Scientist: Which surface does the nanobody cover on our target, a HeH/LEM domain-containing protein from Bacillales?

The target is: MLVEKDGKQIEVTDKAYRVYYQTIGFKPCEEQEPLDLFGLSAEELEEYKVPQLKAFLKQEGIEFDSNAKKEELIALITGEEQNAGE

The starting binder is: EVQLVESGGGLVQAGGFLRLSCELRGSSFTNYFMAWFRQAPGKEREFVAGMASRPRYAEFVKGRFTISRDNAKSTVYLQMSSLKPEDTAIYFCARRRGLYNAREPEGIDYWGRGTQVTVSS

Predicted complex (target, then binder):
């Protein structure tokens, strides 16, 4: 299983997580493992938090306004936006 | 006018190598998912490889192909190695805004004309 702390990811056994890494602050990467929101619909993306959406956009190299609303971040990920004009 | 211009196709022996190129003209390049699809006679168009920043591959690629991009040249590449006769197809360059349905032909914004790749046994 993958676990993370302070942006560092390591692969550990389920037992090692439970007996050691959990006690020192590591968390499962189930929601972030991998942090790969590729192919998700707008409806599915609503279940994620703004920091997660921004992190994914940065990983994919897609630019976004630091003040963007959740709705706008989701539209950038899916490509299904209301104002696609140039 | 947005245009995708493929090149690099041709005839090659099994086990051989080929590099496909696709230049995007008439649009910004860096913020789009760029992809390669292929279509063999009598079959549906299928995803081969694509990337915005991180490369993504169809299962049948199995490490034989490498996608890359050069933002300064607005060009995406497909380096093909260990080619097999079953890789024979027309290869299409594709552009997608965003990542939803980006592996599906229906989700693609623009298509190139395609370049023929033929792998002889």
């Amino acid at each position: 299983m993958l676990v993370e702390k302070d942006g560092k990811q390591i692969e550990v056994t389920d037992k090692a997580y439970r007996v050691y890494y959990q006690t020192i602050g590591f968390k499962p990467c189930e929601e972030q493992e991998p942090l790969d929101l590729f192919g998700l619909s707008a409806e599915e993306l609503e279940e994620y938090k703004v920091p997660q959406l921004k992190a994914f956009l940065k990983q994919e190299g897609i630019e976004f306004d630091s003040n963007a609303k959740k709705e706008e971040l989701i539209a950038l990920i899916t490509g299904e936006e209301q104002n696609a004009g140039e | 006018e947005v245009q995708l211009v493929e090149s690099g196709g041709g005839l090659v022996q099994a086990g051989g190598f080929l590099r496909l190129s696709c230049e995007l003209r008439g649009s910004s390049f860096t913020n789009y998912f760029m992809a390669w699809f292929r279509q063999a006679p009598g079959k549906e168009r299928e995803f081969v490889a694509g990337m915005a920043s991180r490369p993504r591959y169809a299962e049948f690629v199995k490490g034989r192909f490498t996608i890359s991009r050069d933002n300064a040249k607005s060009t995406v590449y497909l380096q093909m190695s260990s080619l097999k006769p079953e890789d024979t197809a027309i290869y299409f360059c594709a552009r997608r805004r965003g990542l939803y349905n980006a592996r599906e032909p229906e989700g693609i914004d623009y298509w190139g004309r395609g370049t023929q790749v033929t792998v002889s046994s």

Colleague: It covers two helical stretches and nearby loops, where the target's hydrophobic F38, F56, I62 and I77 lie among acidic D36, E60 and E63. Numbering is sequential along each chain, with no antibody scheme. All the structures and binding effects here are computed predictions, not laboratory measurements.

Scientist: Each design mutates the best binder so far, the parent sequence. We begin with L to F at position 99, in CDR3. The leucine touches target F38, F56 and E60, with a backbone hydrogen bond to I77. What's the verdict: tighter, looser or the same?

Colleague: Much tighter, by prediction, so this becomes the parent sequence. F99 keeps those contacts and also rests against target I62 and I77, while binder N31 gains hydrogen bonds to target E63. The larger ring probably fills the hydrophobic patch better.

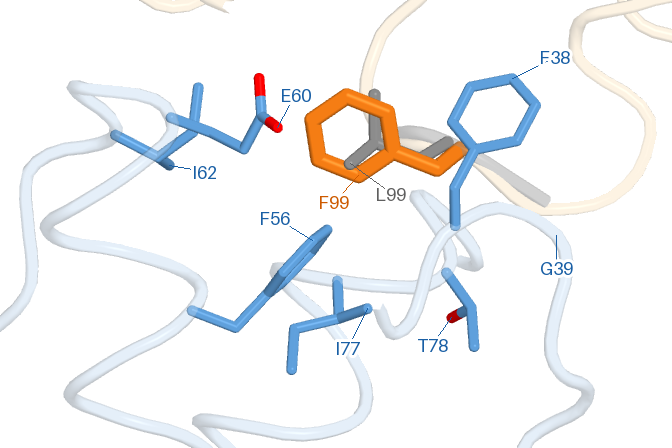
L to F at position 99, with the old side chain gray, the new one orange, and target residues including F38, F56, I62 and I77 blue. Throughout, dashed lines are the polar contacts of just the one model drawn; the text goes by what most predictions agree on, which may be fewer bonds.

Scientist: Take F back to L at position 99, A to G at 102 and R to P at 103. All three CDR3 residues touch target F38, the alanine only lightly. Tell me whether binding is affected.

Colleague: It seems so: predicted binding weakens greatly, and no reliable pose emerges. Beyond the lost ring, flexible glycine and rigid proline may reshape the loop.

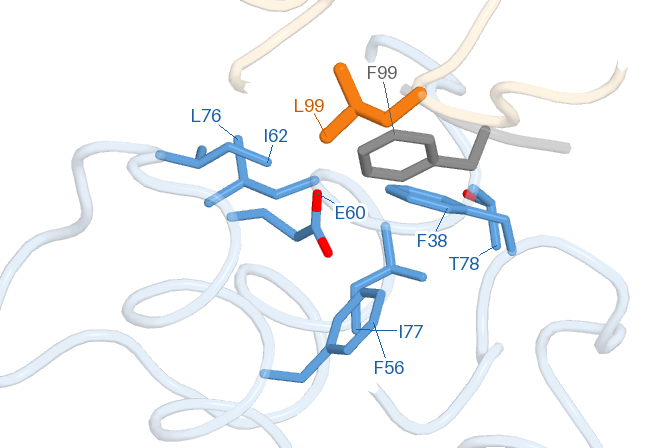
F to L at position 99, with target F38, F56, I62 and I77.

Scientist: In CDR2, S53 contacts and hydrogen-bonds to target E60. Does S to H at position 53 compromise recognition?

Colleague: No, predicted recognition is about the same, and the parent sequence stays. H53 still touches target E60 and bonds to it through the binder backbone, which may explain the tolerance, although another hydrogen bond and binder R54's packing there are lost.

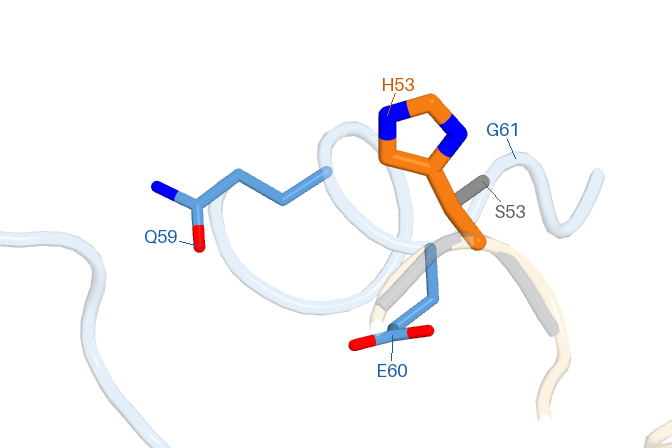
S to H at position 53, with target Q59, E60 and G61.

Scientist: Consider R to T at position 54, F to Y at 99 and Y to S at 100. Binder R54 forms salt bridges with target D36 and E60, F99 occupies the hydrophobic patch, and Y100 lies against target L40, S41 and T78. Is that an upgrade?

Colleague: No, it's a large predicted downgrade, with no dependable pose. Losing a charge, putting a hydroxyl in the patch and removing a ring could each contribute.

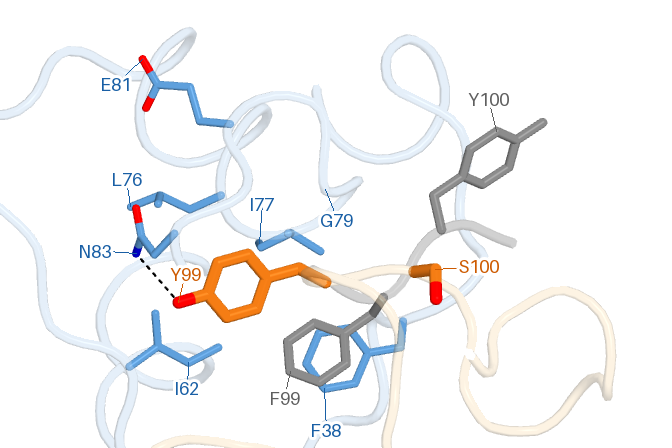
F to Y at position 99 and Y to S at 100, with target F38, I62 and I77.

Scientist: Binder A52 touches target E60, and R97 grazes target L76, T78, G79 and E81. Your verdict on A to L at position 52 with R to K at 97?

Colleague: Much looser, as modelled. L52 meets target I62 instead, K97 brushes only target T78 and G79, and binder N31 loses target E63. The bulkier leucine may displace CDR1, but neither mutation is isolated.

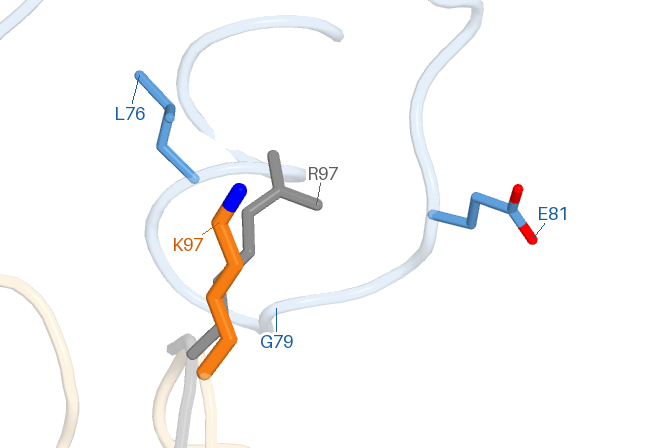
R to K at position 97, with target L76, G79 and E81.

Scientist: Now S to T at position 28, F to L at 99 and R to M at 103. S28, in CDR1, has no lasting contact, while binder F99 and R103 share target F38. Does binding change?

Colleague: Apparently: it's predicted to weaken sharply, and the binder can't be placed reliably. Undoing the beneficial phenylalanine is a likely contributor.

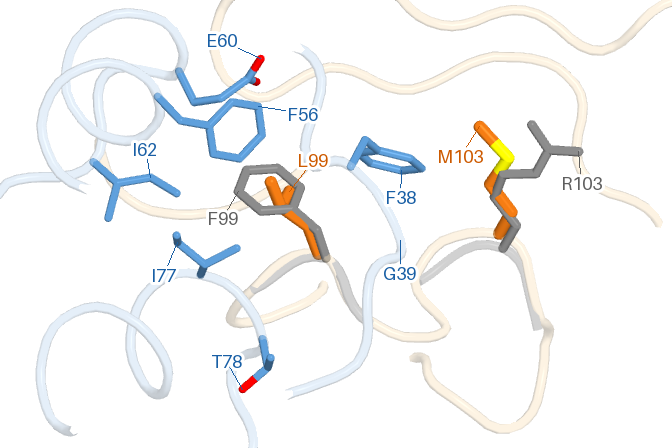
F to L at position 99 and R to M at 103, with target F38, F56 and I62.

Scientist: Try N to S at position 31, S to Y at 53 and R to N at 56. Binder N31 bonds to target E63 and S53 to target E60, while R56 pairs with target D36 and E60 and touches F38. Is recognition compromised?

Colleague: Yes, severely in the prediction, leaving no trustworthy pose. Neutral asparagine cannot replace arginine's salt bridges, though the other mutations may matter too.

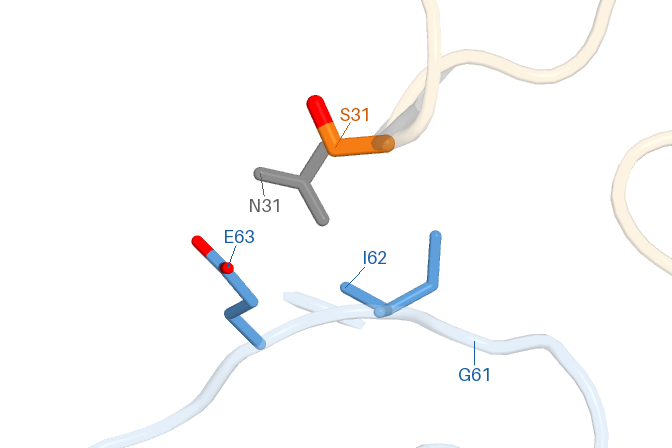
N to S at position 31, overlaid on the parent's pose, with target G61, I62 and E63.

Scientist: F33, in CDR1, and binder R103 both rest against target F38. Is F to V at position 33 with R to K at 103 an upgrade?

Colleague: No, a steep computed downgrade. Both replacements still reach target F38, and contacts with target G39 and Q59 appear elsewhere, but binder N31 loses target E63. The smaller side chains may let the binder shift.

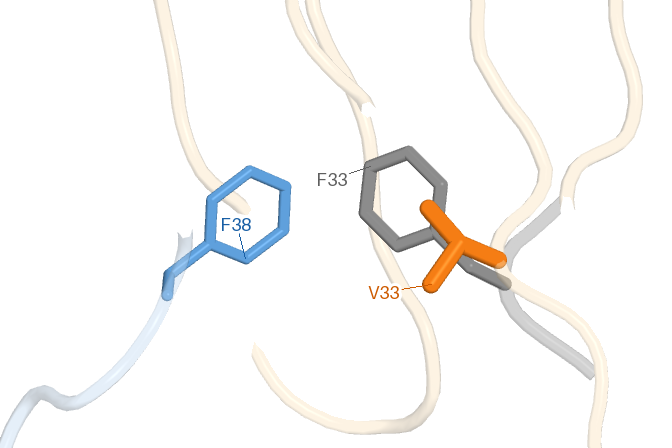
F to V at position 33, with target F38.

Scientist: Binder G98 skims target L76 through G79, and R103 leans on target F38. Tighter, looser or the same for G to V at position 98 with R to F at 103?

Colleague: Far looser, the prediction says, without a settled pose. Valine may crowd a spot that suits glycine, but its effect can't be separated from the arginine's loss.

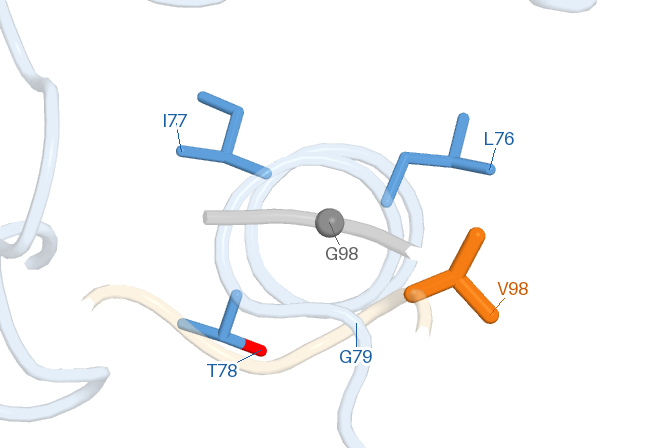
G to V at position 98, overlaid on the parent's pose, with target L76 through G79.

Scientist: Tell me whether F to S at position 33 alone affects binding, given that ring's contact with target F38.

Colleague: It seems to: predicted binding weakens greatly. S33 makes no lasting contact, and hydrogen bonds from binder N31 to target E63 and binder R96 to target T78 drop out. The ring probably braces the surrounding interface.

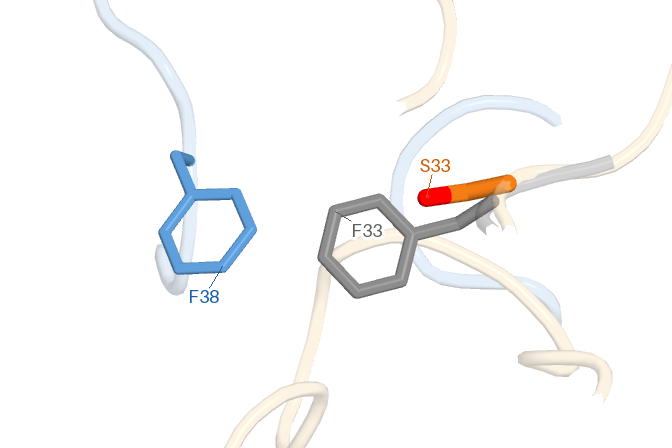
F to S at position 33, with target F38.

Scientist: Take Y to R at position 32, F to S at 99 and Y to E at 100. Binder Y32 grazes target I62, F99 fills the patch, and Y100 covers target L40, S41 and T78. Does recognition suffer?

Colleague: Yes, modelled recognition falls heavily, and the pose is uncertain. Plausibly, stripping the rings uncovers the patch, while glutamate is repelled by this acidic surface.

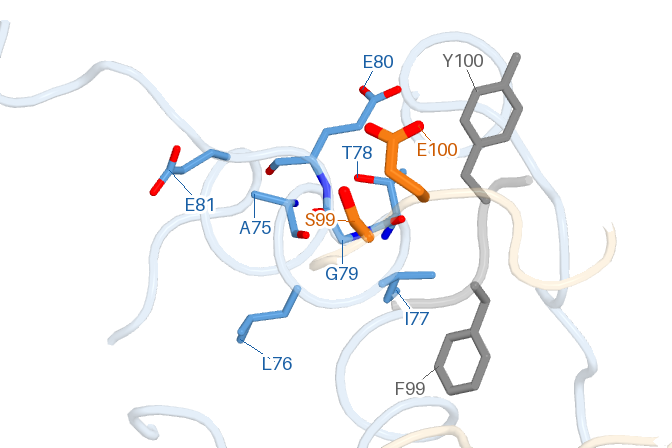
F to S at position 99 and Y to E at 100, overlaid on the parent's pose, with target I77, T78 and E80.

Scientist: Binder T30 brushes target G61 and I62, and R96 hydrogen-bonds to the backbone of target T78. Is T to Q at position 30 with R to K at 96 an upgrade?

Colleague: Yes, a predicted upgrade, and both mutations enter the parent sequence. Q30 adds a light touch on target E63, while K96 only grazes target T78. These contacts don't explain the gain.

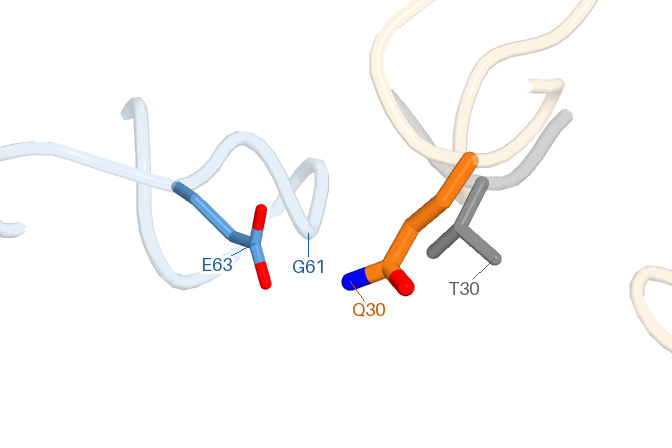
T to Q at position 30, with target G61 and E63.

Scientist: Give a verdict on F to L at position 29, S to H at 53 and Y to R at 100. Binder F29 has no stable contact, S53 bonds to target E60, and Y100 meets target L40, S41 and T78.

Colleague: Tighter, as computed, and all three carry forward. L29 still has no stable contact, and H53 keeps target E60. R100 retains target S41 and T78 and bonds to the backbone of G39, while binder Q30 now bonds to target G61. Positive charge may suit the acidic surface, though no mutation earns sole credit.

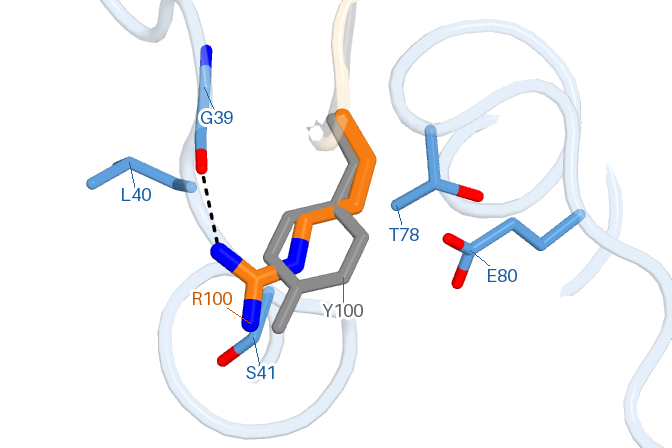
Y to R at position 100, with target G39, S41 and T78.

Scientist: Binder N31 bonds to target E63, and G98 skims target L76 through G79. Does N to G at position 31 with G to A at 98 affect binding?

Colleague: It appears to: expected binding is far weaker, with no reliable placement. Glycine can't make asparagine's side-chain bonds, and even a methyl group may crowd position 98.

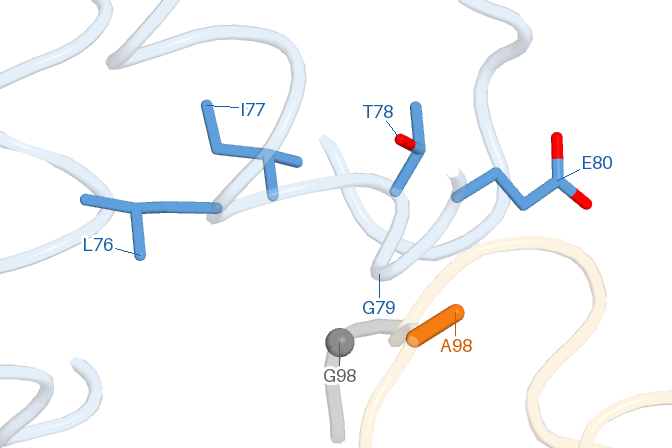
G to A at position 98, overlaid on the parent's pose, with target L76 through E80.

Scientist: Binder Q30 bonds to the backbone of target G61 and lies against E63. Does Q to I at position 30 compromise recognition?

Colleague: No, predicted recognition is essentially unaffected, and the parent sequence keeps glutamine. I30 loses the bond and only grazes target E63, suggesting that bond contributes little.

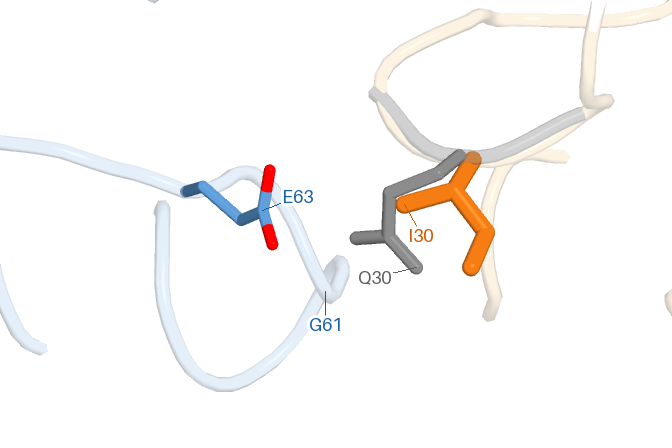
Q to I at position 30, with target G61 and E63.

Scientist: Consider H to G at position 53, F to L at 99 and R to L at 100. Binder H53 touches target E60, F99 fills the patch, and R100 bonds to target G39 and T78. An upgrade?

Colleague: No, a large predicted downgrade. G53 bonds to target E60, and L100 spreads over a surface including target F38, L40 and L45. But L99 no longer reaches target I62, and binder R54 loses its salt bridge to target E60. The added hydrophobic contact apparently can't compensate.

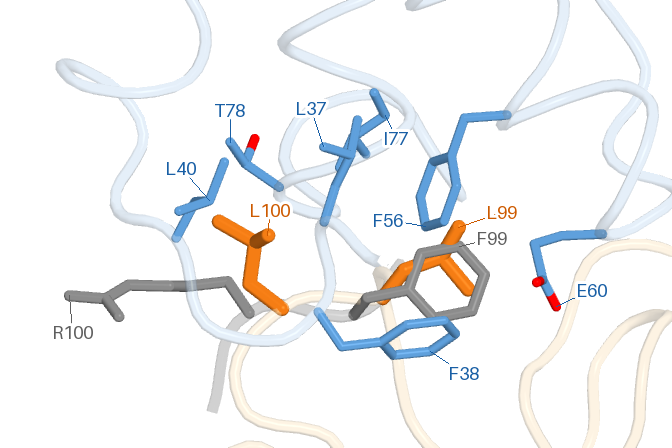
R to L at position 100 and F to L at 99, with target F38, L40, F56 and I77.

Scientist: What's the verdict on F to Y at position 33, A to F at 52 and F to L at 99? Both phenylalanines touch target F38, and the alanine brushes target E60 and I62.

Colleague: Much looser in the prediction, with no convincing pose. Leucine probably underfills the patch again, and the added bulk elsewhere may clash.

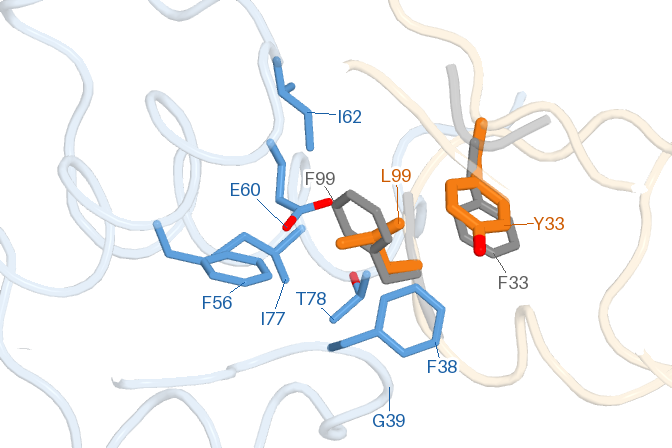
F to L at position 99 and F to Y at 33, with target F38, F56 and I62.

Scientist: Take A to S at position 52, F to Y at 99 and R to E at 103. The alanine grazes target E60 and I62, the phenylalanine fills the patch, and the arginine touches target F38. Is binding affected?

Colleague: It seems so: computed binding drops sharply, and the pose is unresolved. Tyrosine's hydroxyl may be costly to bury, and glutamate may repel the target's acids.

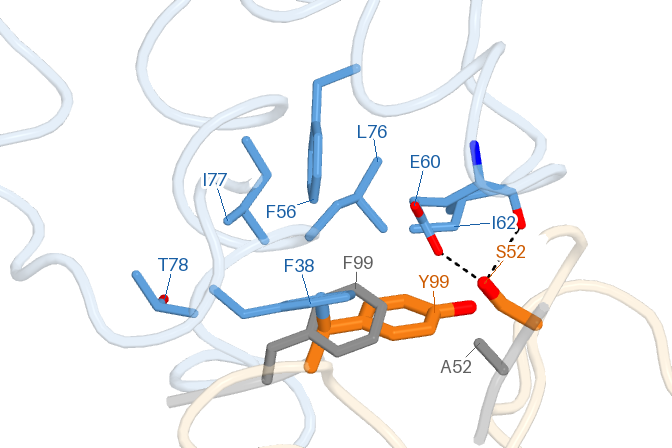
F to Y at position 99 and A to S at 52, with target F38, E60 and I62.

Scientist: Binder R56 forms salt bridges with target D36 and E60 and touches F38. Does R to K at position 56 compromise recognition?

Colleague: Yes, predicted recognition is worse. K56 keeps target D36 and F38 but loses E60. Arginine's broad charged group probably spans both acids where lysine cannot.

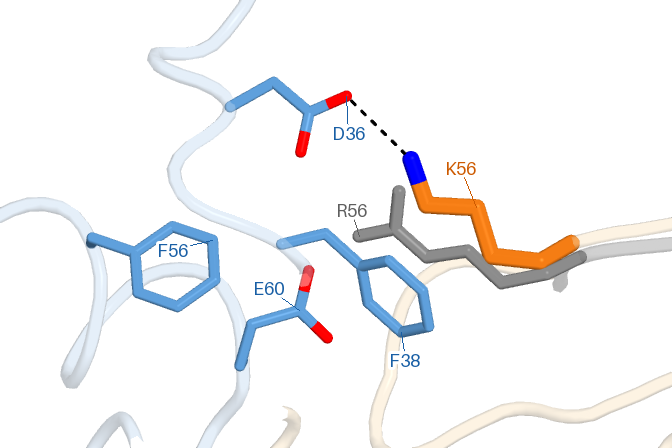
R to K at position 56, with target D36, F38 and E60.

Scientist: Which design is best overall?

Colleague: The one carrying L29, Q30, H53, K96, F99 and R100. It is predicted to bind far better than the start, with a confidently modelled interface.

Its sequence is: EVQLVESGGGLVQAGGFLRLSCELRGSSLQNYFMAWFRQAPGKEREFVAGMAHRPRYAEFVKGRFTISRDNAKSTVYLQMSSLKPEDTAIYFCARKRGFRNAREPEGIDYWGRGTQVTVSS

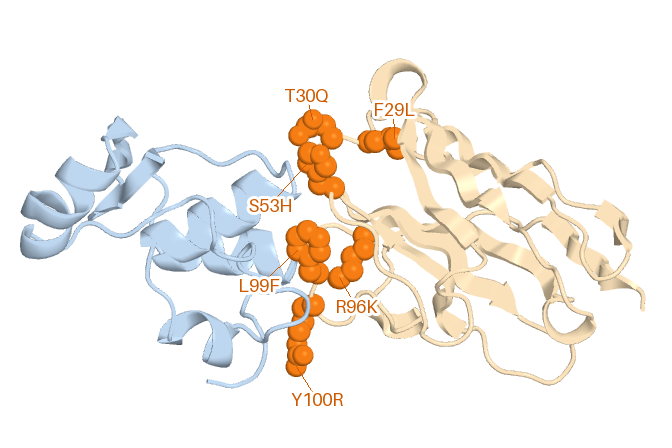
The whole final complex, target pale blue and binder pale orange, with side chains that differ from the start as orange spheres.

Scientist: So what does this target want from a binder?

Colleague: The predictions favor phenylalanine at binder position 99 to fill the hydrophobic patch, phenylalanine at 33 against target F38, and arginine at 56 to span target D36 and E60. Single mutations support each of these.

Less certainly, they favor binder R54 beside the same acids, N31 bonding to target E63, R100 bonding to the target backbone, R103 against target F38, and small residues at binder positions 52 and 98. Positions 30 and 53 tolerate some variation.

They argue against shrinking either key phenylalanine or assuming lysine can stand in for arginine at 56. From combined mutations only, they also discourage hydroxyl groups at 99 and acidic residues at 100 or 103.